Designing an antibody Fv against a helix-turn-helix regulator

The target was a helix-turn-helix transcriptional regulator from Gammaproteobacteria.

Target sequence (residues named without a prefix): EPKESGGSMKEYLLVPELMEMLRCSRATLYREIRAGRIPKPFRLSRGKSAWHKDDVKRIIEQRRVAANAGQ

Starting Fv (heavy chain H: and light chain L:, each numbered sequentially): VH: QVQLQESGPGLVKPSETLSLTCTVSGGFSDNDRWTWIRQPPGKGLEWIGYILPWGITYYNPSLKSRVTISVDTSKSQFSLKLSSVTAADTAVYYCATSPLGGDPTYGAADVWGHGTTVTVSS VL: DIQMTQSPSSVSASVGDRVTITCRASQGIDDYLAWYQQKPGKAPKLLIYAADNLYSGVPSRFSGSGSGTDFTLTISSLQPEDFATYYCQQNLTVPRTFGQGTKVEIK

The two are predicted to dock like this:
């Protein structure tokens, strides 16, 4: 649950921000969601799809670990 | 209040590396895009690139092979290095932030440094 | 890359005039459009984000409109302190790109 209006905005990433953080296209993002590798988004009041920042951070760290293991 | 100040040499010789530092005061967090933008004399603004949390960088393709942006969290600083400079790189260089998380300004830069002039001259 | 084309390049107007500046994106950017004001010797200052949201502290005579590819900044009644150059910027994709700027001169 968001802790407070406005103050909790920095806890979420929207679609363009998620694409930025994961270096992926919109098509790739939604494919990864369908495959279950990226969690399904939740909706904000303006109908924007959002992800909790901590979940995104975890995804990025998992990719770093996988990339290092494949070397 | 977050405040930004650019520092570095004002004069750089052609073919050398331009190196600038932006000092962040009033809070250094992983909720911002740490950005460099430049403006040649009498001309418009050009986005150079930014560094995002966890070391993710994006650079303008027109400069990509010559640009490095990095962060030093222990000093509350982020930096720009631009290699192999020419007269075309003479500009005012700005550091700026745009907030991350819920796109509170939709990526717009809401805090800017004062700018520092860099002249590339023999 | 998304090119941003601003027009006009300059405008000369009297205090009290309505001034309109346009910005066109080479492809759709939804509402990820910002407007900045820059006075000589100063850093740019954010005026409008998300195409039509007035940034905190900006006078209400400034307004923005548009979505997709065509955007407008309007100054409803020009004041002497509005002498400046205005830039639009798209923020949907990297590289972030600016328009060429519009210089507003007060007669």
């Amino acid at each position: 649950e968001p802790k407070e209006s406005g103050g909790s905005m920095k806890e979420y990433l929207l679609v363009p921000e998620l694409m930025e953080m994961l270096r992926c296209s919109r098509a790739t993002l939604y494919r990864e969601i369908r495959a279950g590798r990226i969690p399904k988004p939740f909706r904000l009041s303006r109908g924007k799809s959002a992800w909790h920042k901590d979940d995104v951070k975890r995804i990025i760290e998992q990719r770093r670990v996988a990339a290092n293991a494949g070397q | 209040q977050v405040q930004l100040q650019e520092s570095g040499p004002g004069l750089v010789k052609p073919s050398e590396t331009l190196s600038l530092t932006c000092t962040v005061s009033g809070g250094f967090s992983d909720n911002d895009r740490w950005t460099w933008i430049r403006q040649p004399p009498g001309k418009g603004l050009e986005w150079i690139g930014y560094i995002l949390p966890w070391g993710i960088t994006y650079y303008n393709p027109s400069l990509k092979s010559r640009v490095t942006i990095s962060v030093d969290t222990s000093k509350s600083q982020f930096s720009l290095k631009l290699s192999s400079v020419t007269a075309a790189d003479t500009a005012v260089y700005y550091c700026a932030t745009s907030p991350l998380g819920g796109d509170p300004t939709y990526g717009a830069a809401d805090v800017w440094g004062h700018g520092t002039t860099v002249t590339v001259s023999s | 890359d998304i090119q941003m084309t601003q027009s006009p390049s300059s405008v000369s107007a009297s205090v009290g005039d309505r001034v309109t500046i346009t910005c066109r994106a080479s492809q759709g950017i939804d509402d990820y459009l910002a407007w900045y004001q820059q006075k000589p010797g100063k850093a740019p200052k954010l005026l409008i984000y998300a195409a039509d949201n007035l940034y905190s502290g900006v006078p209400s005579r400034f307004s923005g409109s548009g979505s997709g590819t065509d955007f407008t900044l309007t100054i409803s009644s020009l004041q002497p302190e509005d002498f400046a150059t205005y830039y639009c910027q798209q923020n949907l994709t990297v590289p972030r790109t600016f328009g060429q700027g519009t210089k507003v001169e007060i007669k």

All structures, and all gains or losses in binding, were computed rather than measured.

Trial 1 put glycine in place of H:Tyr50 (CDR-H2), glutamine in place of H:Asp103 (CDR-H3) and leucine in place of L:Asp31 (CDR-L1). Predicted affinity decreased, so the starting design stayed. The tyrosine had packed against Glu20 and hydrogen-bonded to it, and glycine did neither. Glutamine removed a negative charge near Glu17 but gave up the contacts with that residue and Leu14. Although the new leucine leaned on Lys48, the pose shifted and H:Arg33 lost its salt bridge to Glu20. The losses around Glu20 probably outweighed the gains.

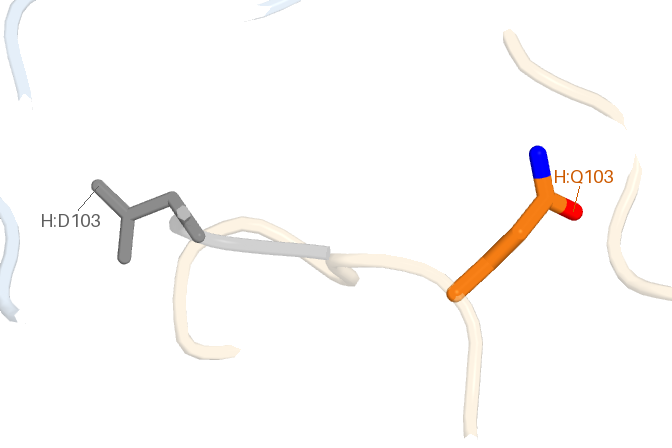
Glutamine in place of H:Asp103, with the old binder overlaid on the new pose, the old side chain gray and the new one orange; target residues, blue elsewhere, are too distant to draw. In every panel, a dashed line is a polar contact in that particular model; only those that persist from model to model count as bonds in the text.

Trial 2 tried tyrosine in place of H:Asp30 and arginine in place of H:Asn31, both in CDR-H1, with glutamate in place of H:Gly102 in CDR-H3. The variant was less likely to bind, by the model, and was dropped. It had no reliable pose, so only the old contacts offered clues. The asparagine had touched Lys10 and hydrogen-bonded to Lys53, while the glycine backbone had bonded to Tyr12 and Glu17. Arginine and glutamate may each have met a like charge.

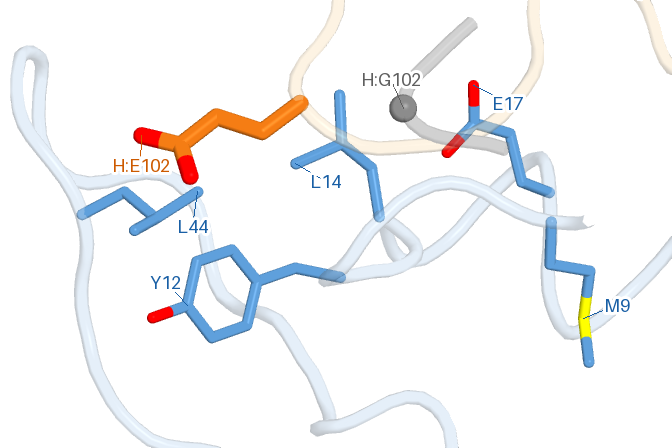
Glutamate in place of H:Gly102, with target Tyr12, Leu14 and Glu17.

Trial 3 combined phenylalanine in place of H:Leu100 and glycine in place of H:Asp103, both in CDR-H3, with aspartate in place of L:Gly28 in CDR-L1. Predicted affinity increased, and all three edits were carried forward. Leucine had rested only against Glu17, whereas the larger ring also reached Leu13, Glu20 and Met21. Glycine made no lasting contact but removed the acid beside Glu17. The L:Asp28 backbone bonded to Arg26, and nearby L:Asp30 gained a salt bridge to Lys48. Broader packing and less repulsion plausibly both helped, though their shares could not be separated.

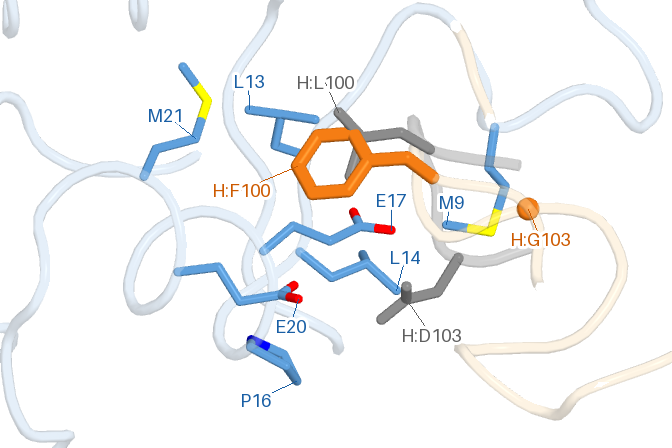
Phenylalanine in place of H:Leu100 and glycine in place of H:Asp103, with target Leu13, Glu17, Glu20 and Met21.

Trial 4 introduced leucine in place of H:Pro53 (CDR-H2) and phenylalanine in place of L:Tyr32 (CDR-L1). The pair was predicted to be helpful and gave the best design so far. Without its hydroxyl, the light-chain ring lay against Leu14 as well as Pro16, a sensible match for a nonpolar patch. Neither residue at H:53 held steady contact with the target. The pose shifted, and H:Asp30 gained salt bridges to Lys53 and Lys57, while H:Phe100 moved off Glu17 and Met21. Part of the benefit may therefore have been indirect.

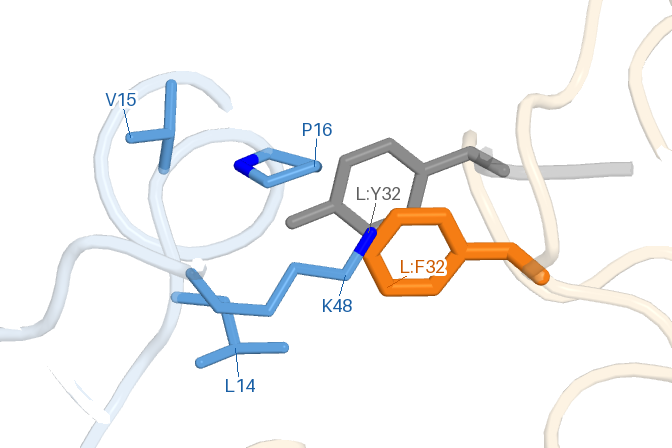
Phenylalanine in place of L:Tyr32, with target Leu14, Val15, Pro16 and Lys48.

Trial 5 used arginine in place of H:Tyr50, tryptophan in place of H:Gly103 and glutamine in place of L:Asp30. Predicted affinity decreased sharply against the best design so far, and the complex could not be placed with confidence. The edits removed the ring against Glu20 and the charge paired with Lys48. Tryptophan also added bulk where glycine had only grazed Met9 and Lys10, possibly crowding the loop.

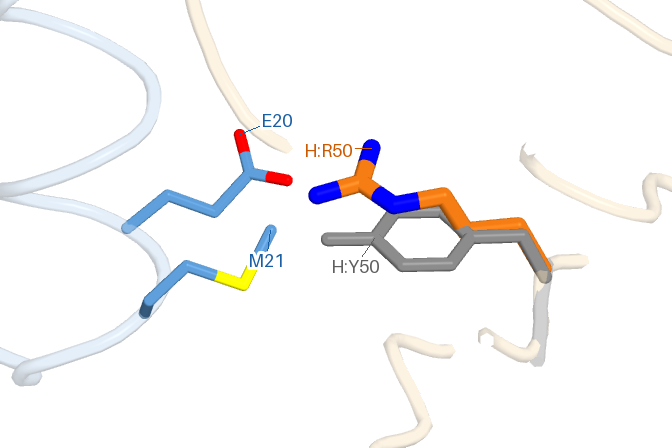
Arginine in place of H:Tyr50, overlaid on the earlier pose, with target Glu20 and Met21.

Trial 6 put lysine in place of H:Thr57 in CDR-H2, with proline in place of H:Phe100 and threonine in place of H:Tyr106 in CDR-H3. By the model, this variant was far less likely to bind. No dependable pose emerged. The phenylalanine had been covering Leu13 and Lys53, and the tyrosine Leu14 and Lys48, surfaces that smaller residues probably could not span. Lysine also brought positive charge to a position bordering Arg23.

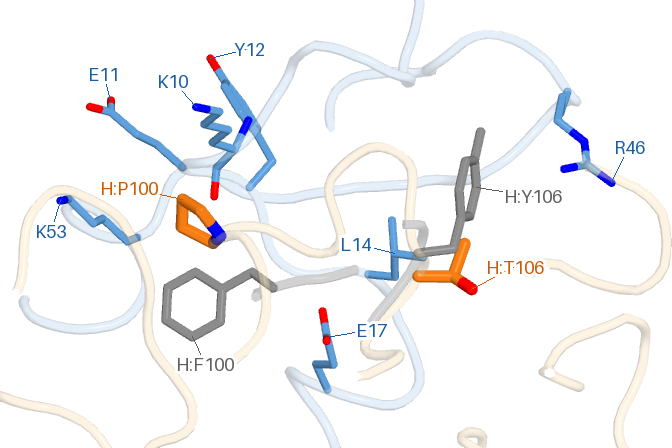
Threonine in place of H:Tyr106 and proline in place of H:Phe100, overlaid on the earlier pose, with target Leu14, Glu17 and Lys53.

Trial 7 tested phenylalanine in place of H:Leu52 and arginine in place of H:Ile56, both in CDR-H2, plus tyrosine in place of H:Gly101 in CDR-H3. The set was predicted to be very harmful. Both aliphatic residues had packed against Met21, and the glycine backbone had bonded to Glu17. The Fv now sat differently, with phenylalanine on Asp54, tyrosine among Phe42, His52 and Asp55, and arginine near the like-charged Lys57. The original site may have lacked room for the larger side chains.

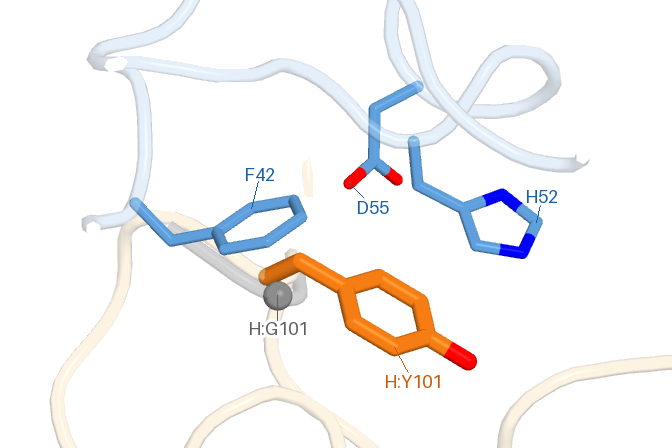
Tyrosine in place of H:Gly101, with the old binder overlaid on the new pose, beside target Phe42, His52 and Asp55.

Trial 8 restored leucine in place of H:Phe100 and added threonine in place of H:Gly103. Predicted affinity decreased greatly. The ring's contacts with Leu13 and Lys53 disappeared, and in a different pose the leucine met Asp55 while threonine found no steady partner. Reduced packing, a less flexible loop or both could have been responsible.

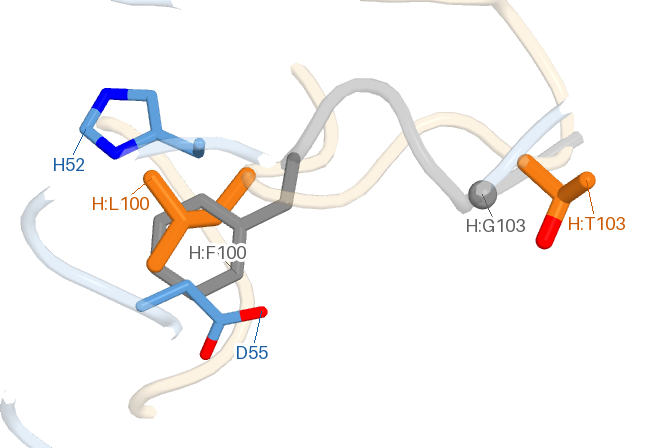
Leucine in place of H:Phe100 and threonine in place of H:Gly103, with the old binder overlaid on the new pose, beside target His52 and Asp55.

Trial 9 paired serine in place of H:Asn31 with aspartate in place of H:Gly101. The model rated the variant much less likely to bind. Asparagine had engaged Lys10, Glu11 and Lys53, but serine held none of them in the altered pose. Aspartate merely brushed Asp55. Since the glycine backbone had bonded to Glu17, an acid at that position may have been repelled.

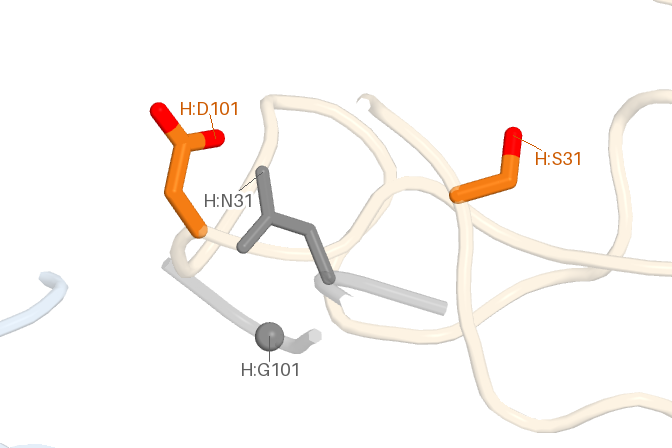
Serine in place of H:Asn31 and aspartate in place of H:Gly101, with the old binder overlaid on the new pose and no target residue near enough to draw.

Trial 10 brought lysine in place of H:Tyr58 (CDR-H2) and phenylalanine in place of H:Tyr106. The variant was more likely to bind, by the model, and became the best design so far. Lysine kept the packing against Glu20 and the hydrogen bond to its backbone, but traded a bond to Arg23 for a nearby like charge. Phenylalanine still covered Leu14 and Lys48, suggesting that the hydroxyl was dispensable. Elsewhere, H:Phe100 left Lys53 and L:Asn53 lost its bond to Arg46. These contacts did not explain the improvement.

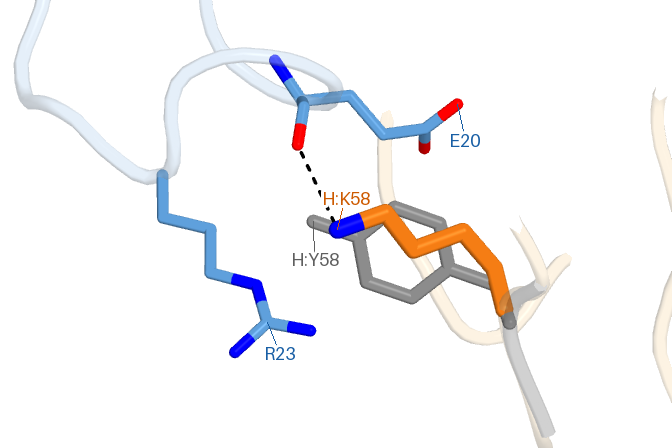
Lysine in place of H:Tyr58, with target Glu20 and Arg23.

Trial 11 put alanine in place of H:Leu52 and asparagine in place of H:Phe100. Together they were predicted to be strongly harmful. Packing against Met21 and Leu13 was lost and the Fv adopted another pose, with alanine making no stable contact and asparagine just reaching Asp55. Those hydrophobic contacts had probably helped anchor the heavy chain.

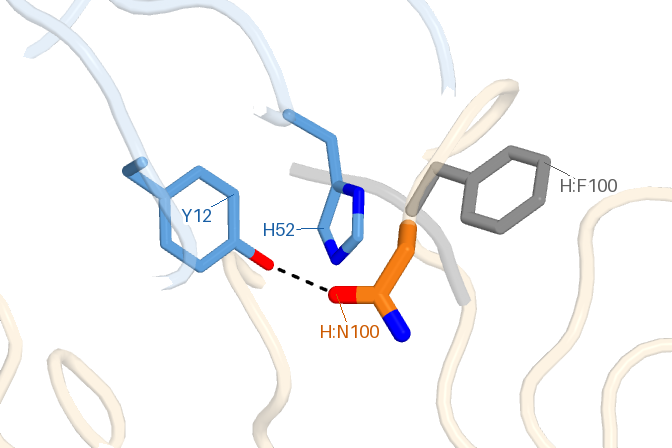
Asparagine in place of H:Phe100, with the old binder overlaid on the new pose, beside target Tyr12 and His52.

Trial 12 combined tryptophan in place of H:Gly103, glutamate in place of L:Asp30 and tryptophan in place of L:Arg96 (CDR-L3). Predicted affinity decreased steeply, and the pose was uncertain. Glutamate could in principle still pair with Lys48, but tryptophan could not replace the arginine's salt bridge to Glu20. As in trial 5, bulk at H:103 was a suspect that had not been tested alone.

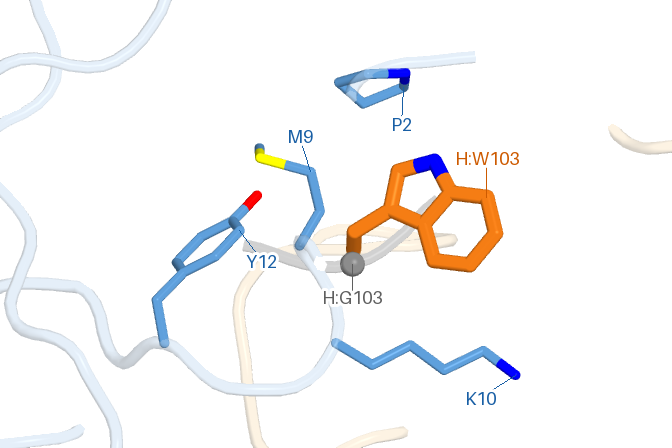
Tryptophan in place of H:Gly103, with target Pro2, Met9, Lys10 and Tyr12.

Trial 13 tried arginine in place of H:Gly102 and leucine in place of H:Phe106. This design was far less likely to bind, according to the model, which found no trustworthy pose. The glycine had formed a backbone-to-backbone hydrogen bond with Tyr12, a close approach that a long side chain might obstruct. That would also fit glutamate in trial 2. Leucine, meanwhile, offered less surface than the ring for Leu14 and Lys48.

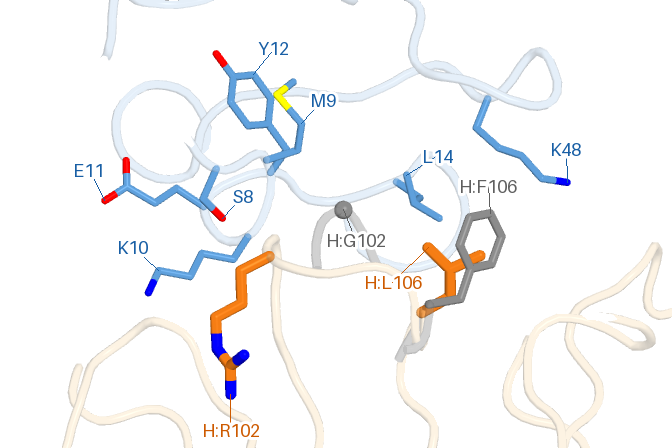
Arginine in place of H:Gly102 and leucine in place of H:Phe106, overlaid on the earlier pose, with target Tyr12, Leu14 and Lys48.

Trial 14 used tyrosine in place of H:Leu52 and arginine in place of L:Phe32. The edits were predicted to be highly harmful. Tyrosine stayed on Met21 and added a hydrogen bond to Glu20, while arginine left Pro16, bonded to the Tyr12 backbone and formed a salt bridge with Glu17. However, the pose shifted and H:Asp30 lost its pairing with Lys53. The new polar contacts may not have repaid those losses and the cost of stripping water from a charge beside Leu14.

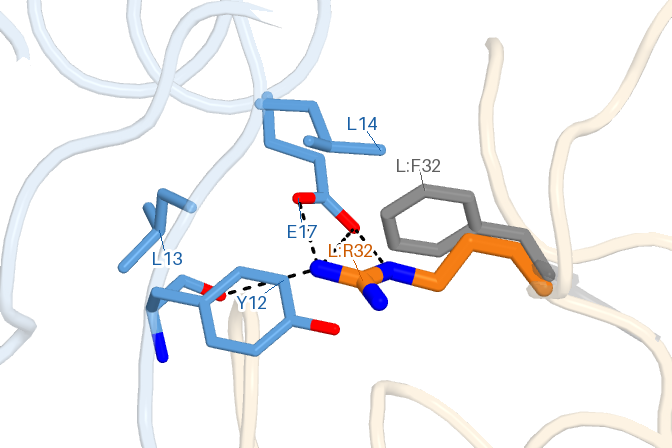
Arginine in place of L:Phe32, with the old binder overlaid on the new pose, beside target Tyr12, Leu14 and Glu17.

Trial 15 introduced lysine in place of H:Asp30 and glutamate in place of H:Asn31. Predicted affinity decreased by a wide margin, with no settled pose. The aspartate had bridged to Lys53 and Lys57, so reversing its charge probably turned attraction into repulsion. Glutamate might have suited those lysines, but its extra length may have disrupted the asparagine's fit against Lys10, Glu11 and Lys53.

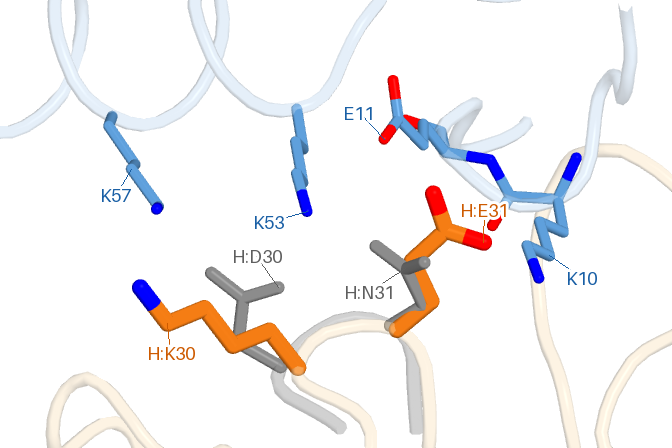
Glutamate in place of H:Asn31 and lysine in place of H:Asp30, overlaid on the earlier pose, with target Lys10, Glu11, Lys53 and Lys57.

Trial 16 tested leucine in place of H:Arg33 (CDR-H1) and phenylalanine in place of H:Trp54 (CDR-H2). Binding became much less likely, by the model, and the Fv could not be positioned reliably. Leucine had no charge to sustain the salt bridge with Glu17. The smaller ring probably could not fill the space that tryptophan had occupied among Leu13, Lys53, Val56 and Lys57.

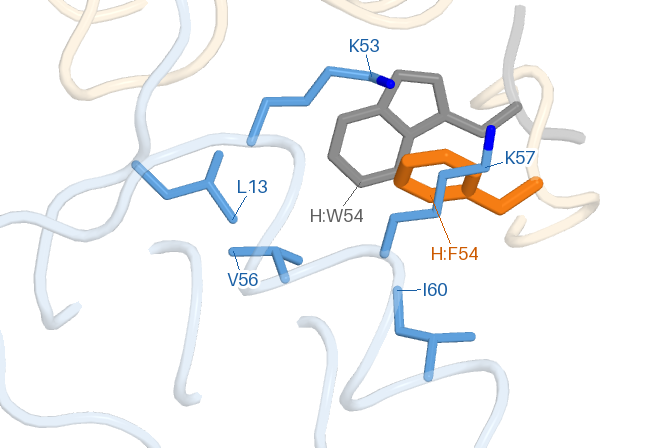
Phenylalanine in place of H:Trp54, with target Leu13, Lys53, Val56, Lys57 and Ile60.

Trial 17 put asparagine in place of H:Lys58 and leucine in place of H:Phe100. The combination was predicted to be very harmful. Asparagine bonded to Arg23 but gave up Glu20, while leucine still touched Leu13. With some contacts also gained elsewhere, these changes did not account for so large a drop, although leucine at H:100 had accompanied one in trial 8 too.

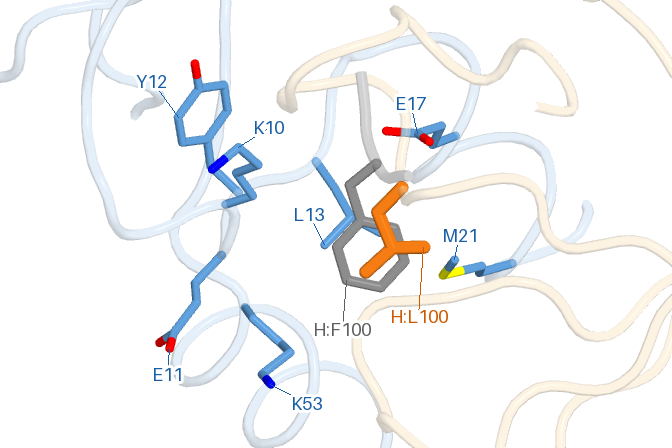
Leucine in place of H:Phe100, with target Leu13, Glu17, Met21 and Lys53.

The overall best design came from trial 10 and carried the edits of trials 3, 4 and 10. By the model, it was far more likely to bind than the starting Fv, and its interface was predicted with confidence.

Final sequence: VH: QVQLQESGPGLVKPSETLSLTCTVSGGFSDNDRWTWIRQPPGKGLEWIGYILLWGITKYNPSLKSRVTISVDTSKSQFSLKLSSVTAADTAVYYCATSPFGGGPTFGAADVWGHGTTVTVSS VL: DIQMTQSPSSVSASVGDRVTITCRASQDIDDFLAWYQQKPGKAPKLLIYAADNLYSGVPSRFSGSGSGTDFTLTISSLQPEDFATYYCQQNLTVPRTFGQGTKVEIK

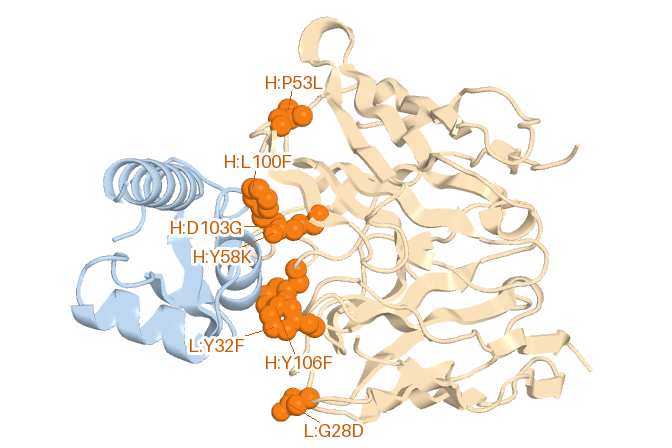
The whole final complex, with the target pale blue, the binder pale orange and the side chains that differ from the start as orange spheres.

The predictions favored aromatic cover for the target's nonpolar surface: H:Trp54 and H:Phe100 on Leu13, H:Phe106 on Leu14, and L:Phe32 across Leu14 and Pro16. Aliphatic H:Leu52 and H:Ile56 covered Met21. Around this packing they favored complementary charges, with H:Arg33 facing Glu17, L:Arg96 facing Glu20, H:Asp30 facing Lys53 and Lys57, and L:Asp30, L:Asp31 and L:Asp52 at the patch formed by Arg46 and Lys48. H:Tyr50 and H:Lys58 added hydrogen bonds at Glu20, as H:Asn31 did at Lys53. Glycines at H:101 to H:103 probably let the loop backbone approach Tyr12 and Glu17.

The predictions disfavored variants that enlarged those glycines, shrank the rings on Leu13 and Leu14, removed or reversed salt-bridging charges, or put arginine at hydrophobic contacts. Because every trial changed several residues, each preference for a single position remained an inference.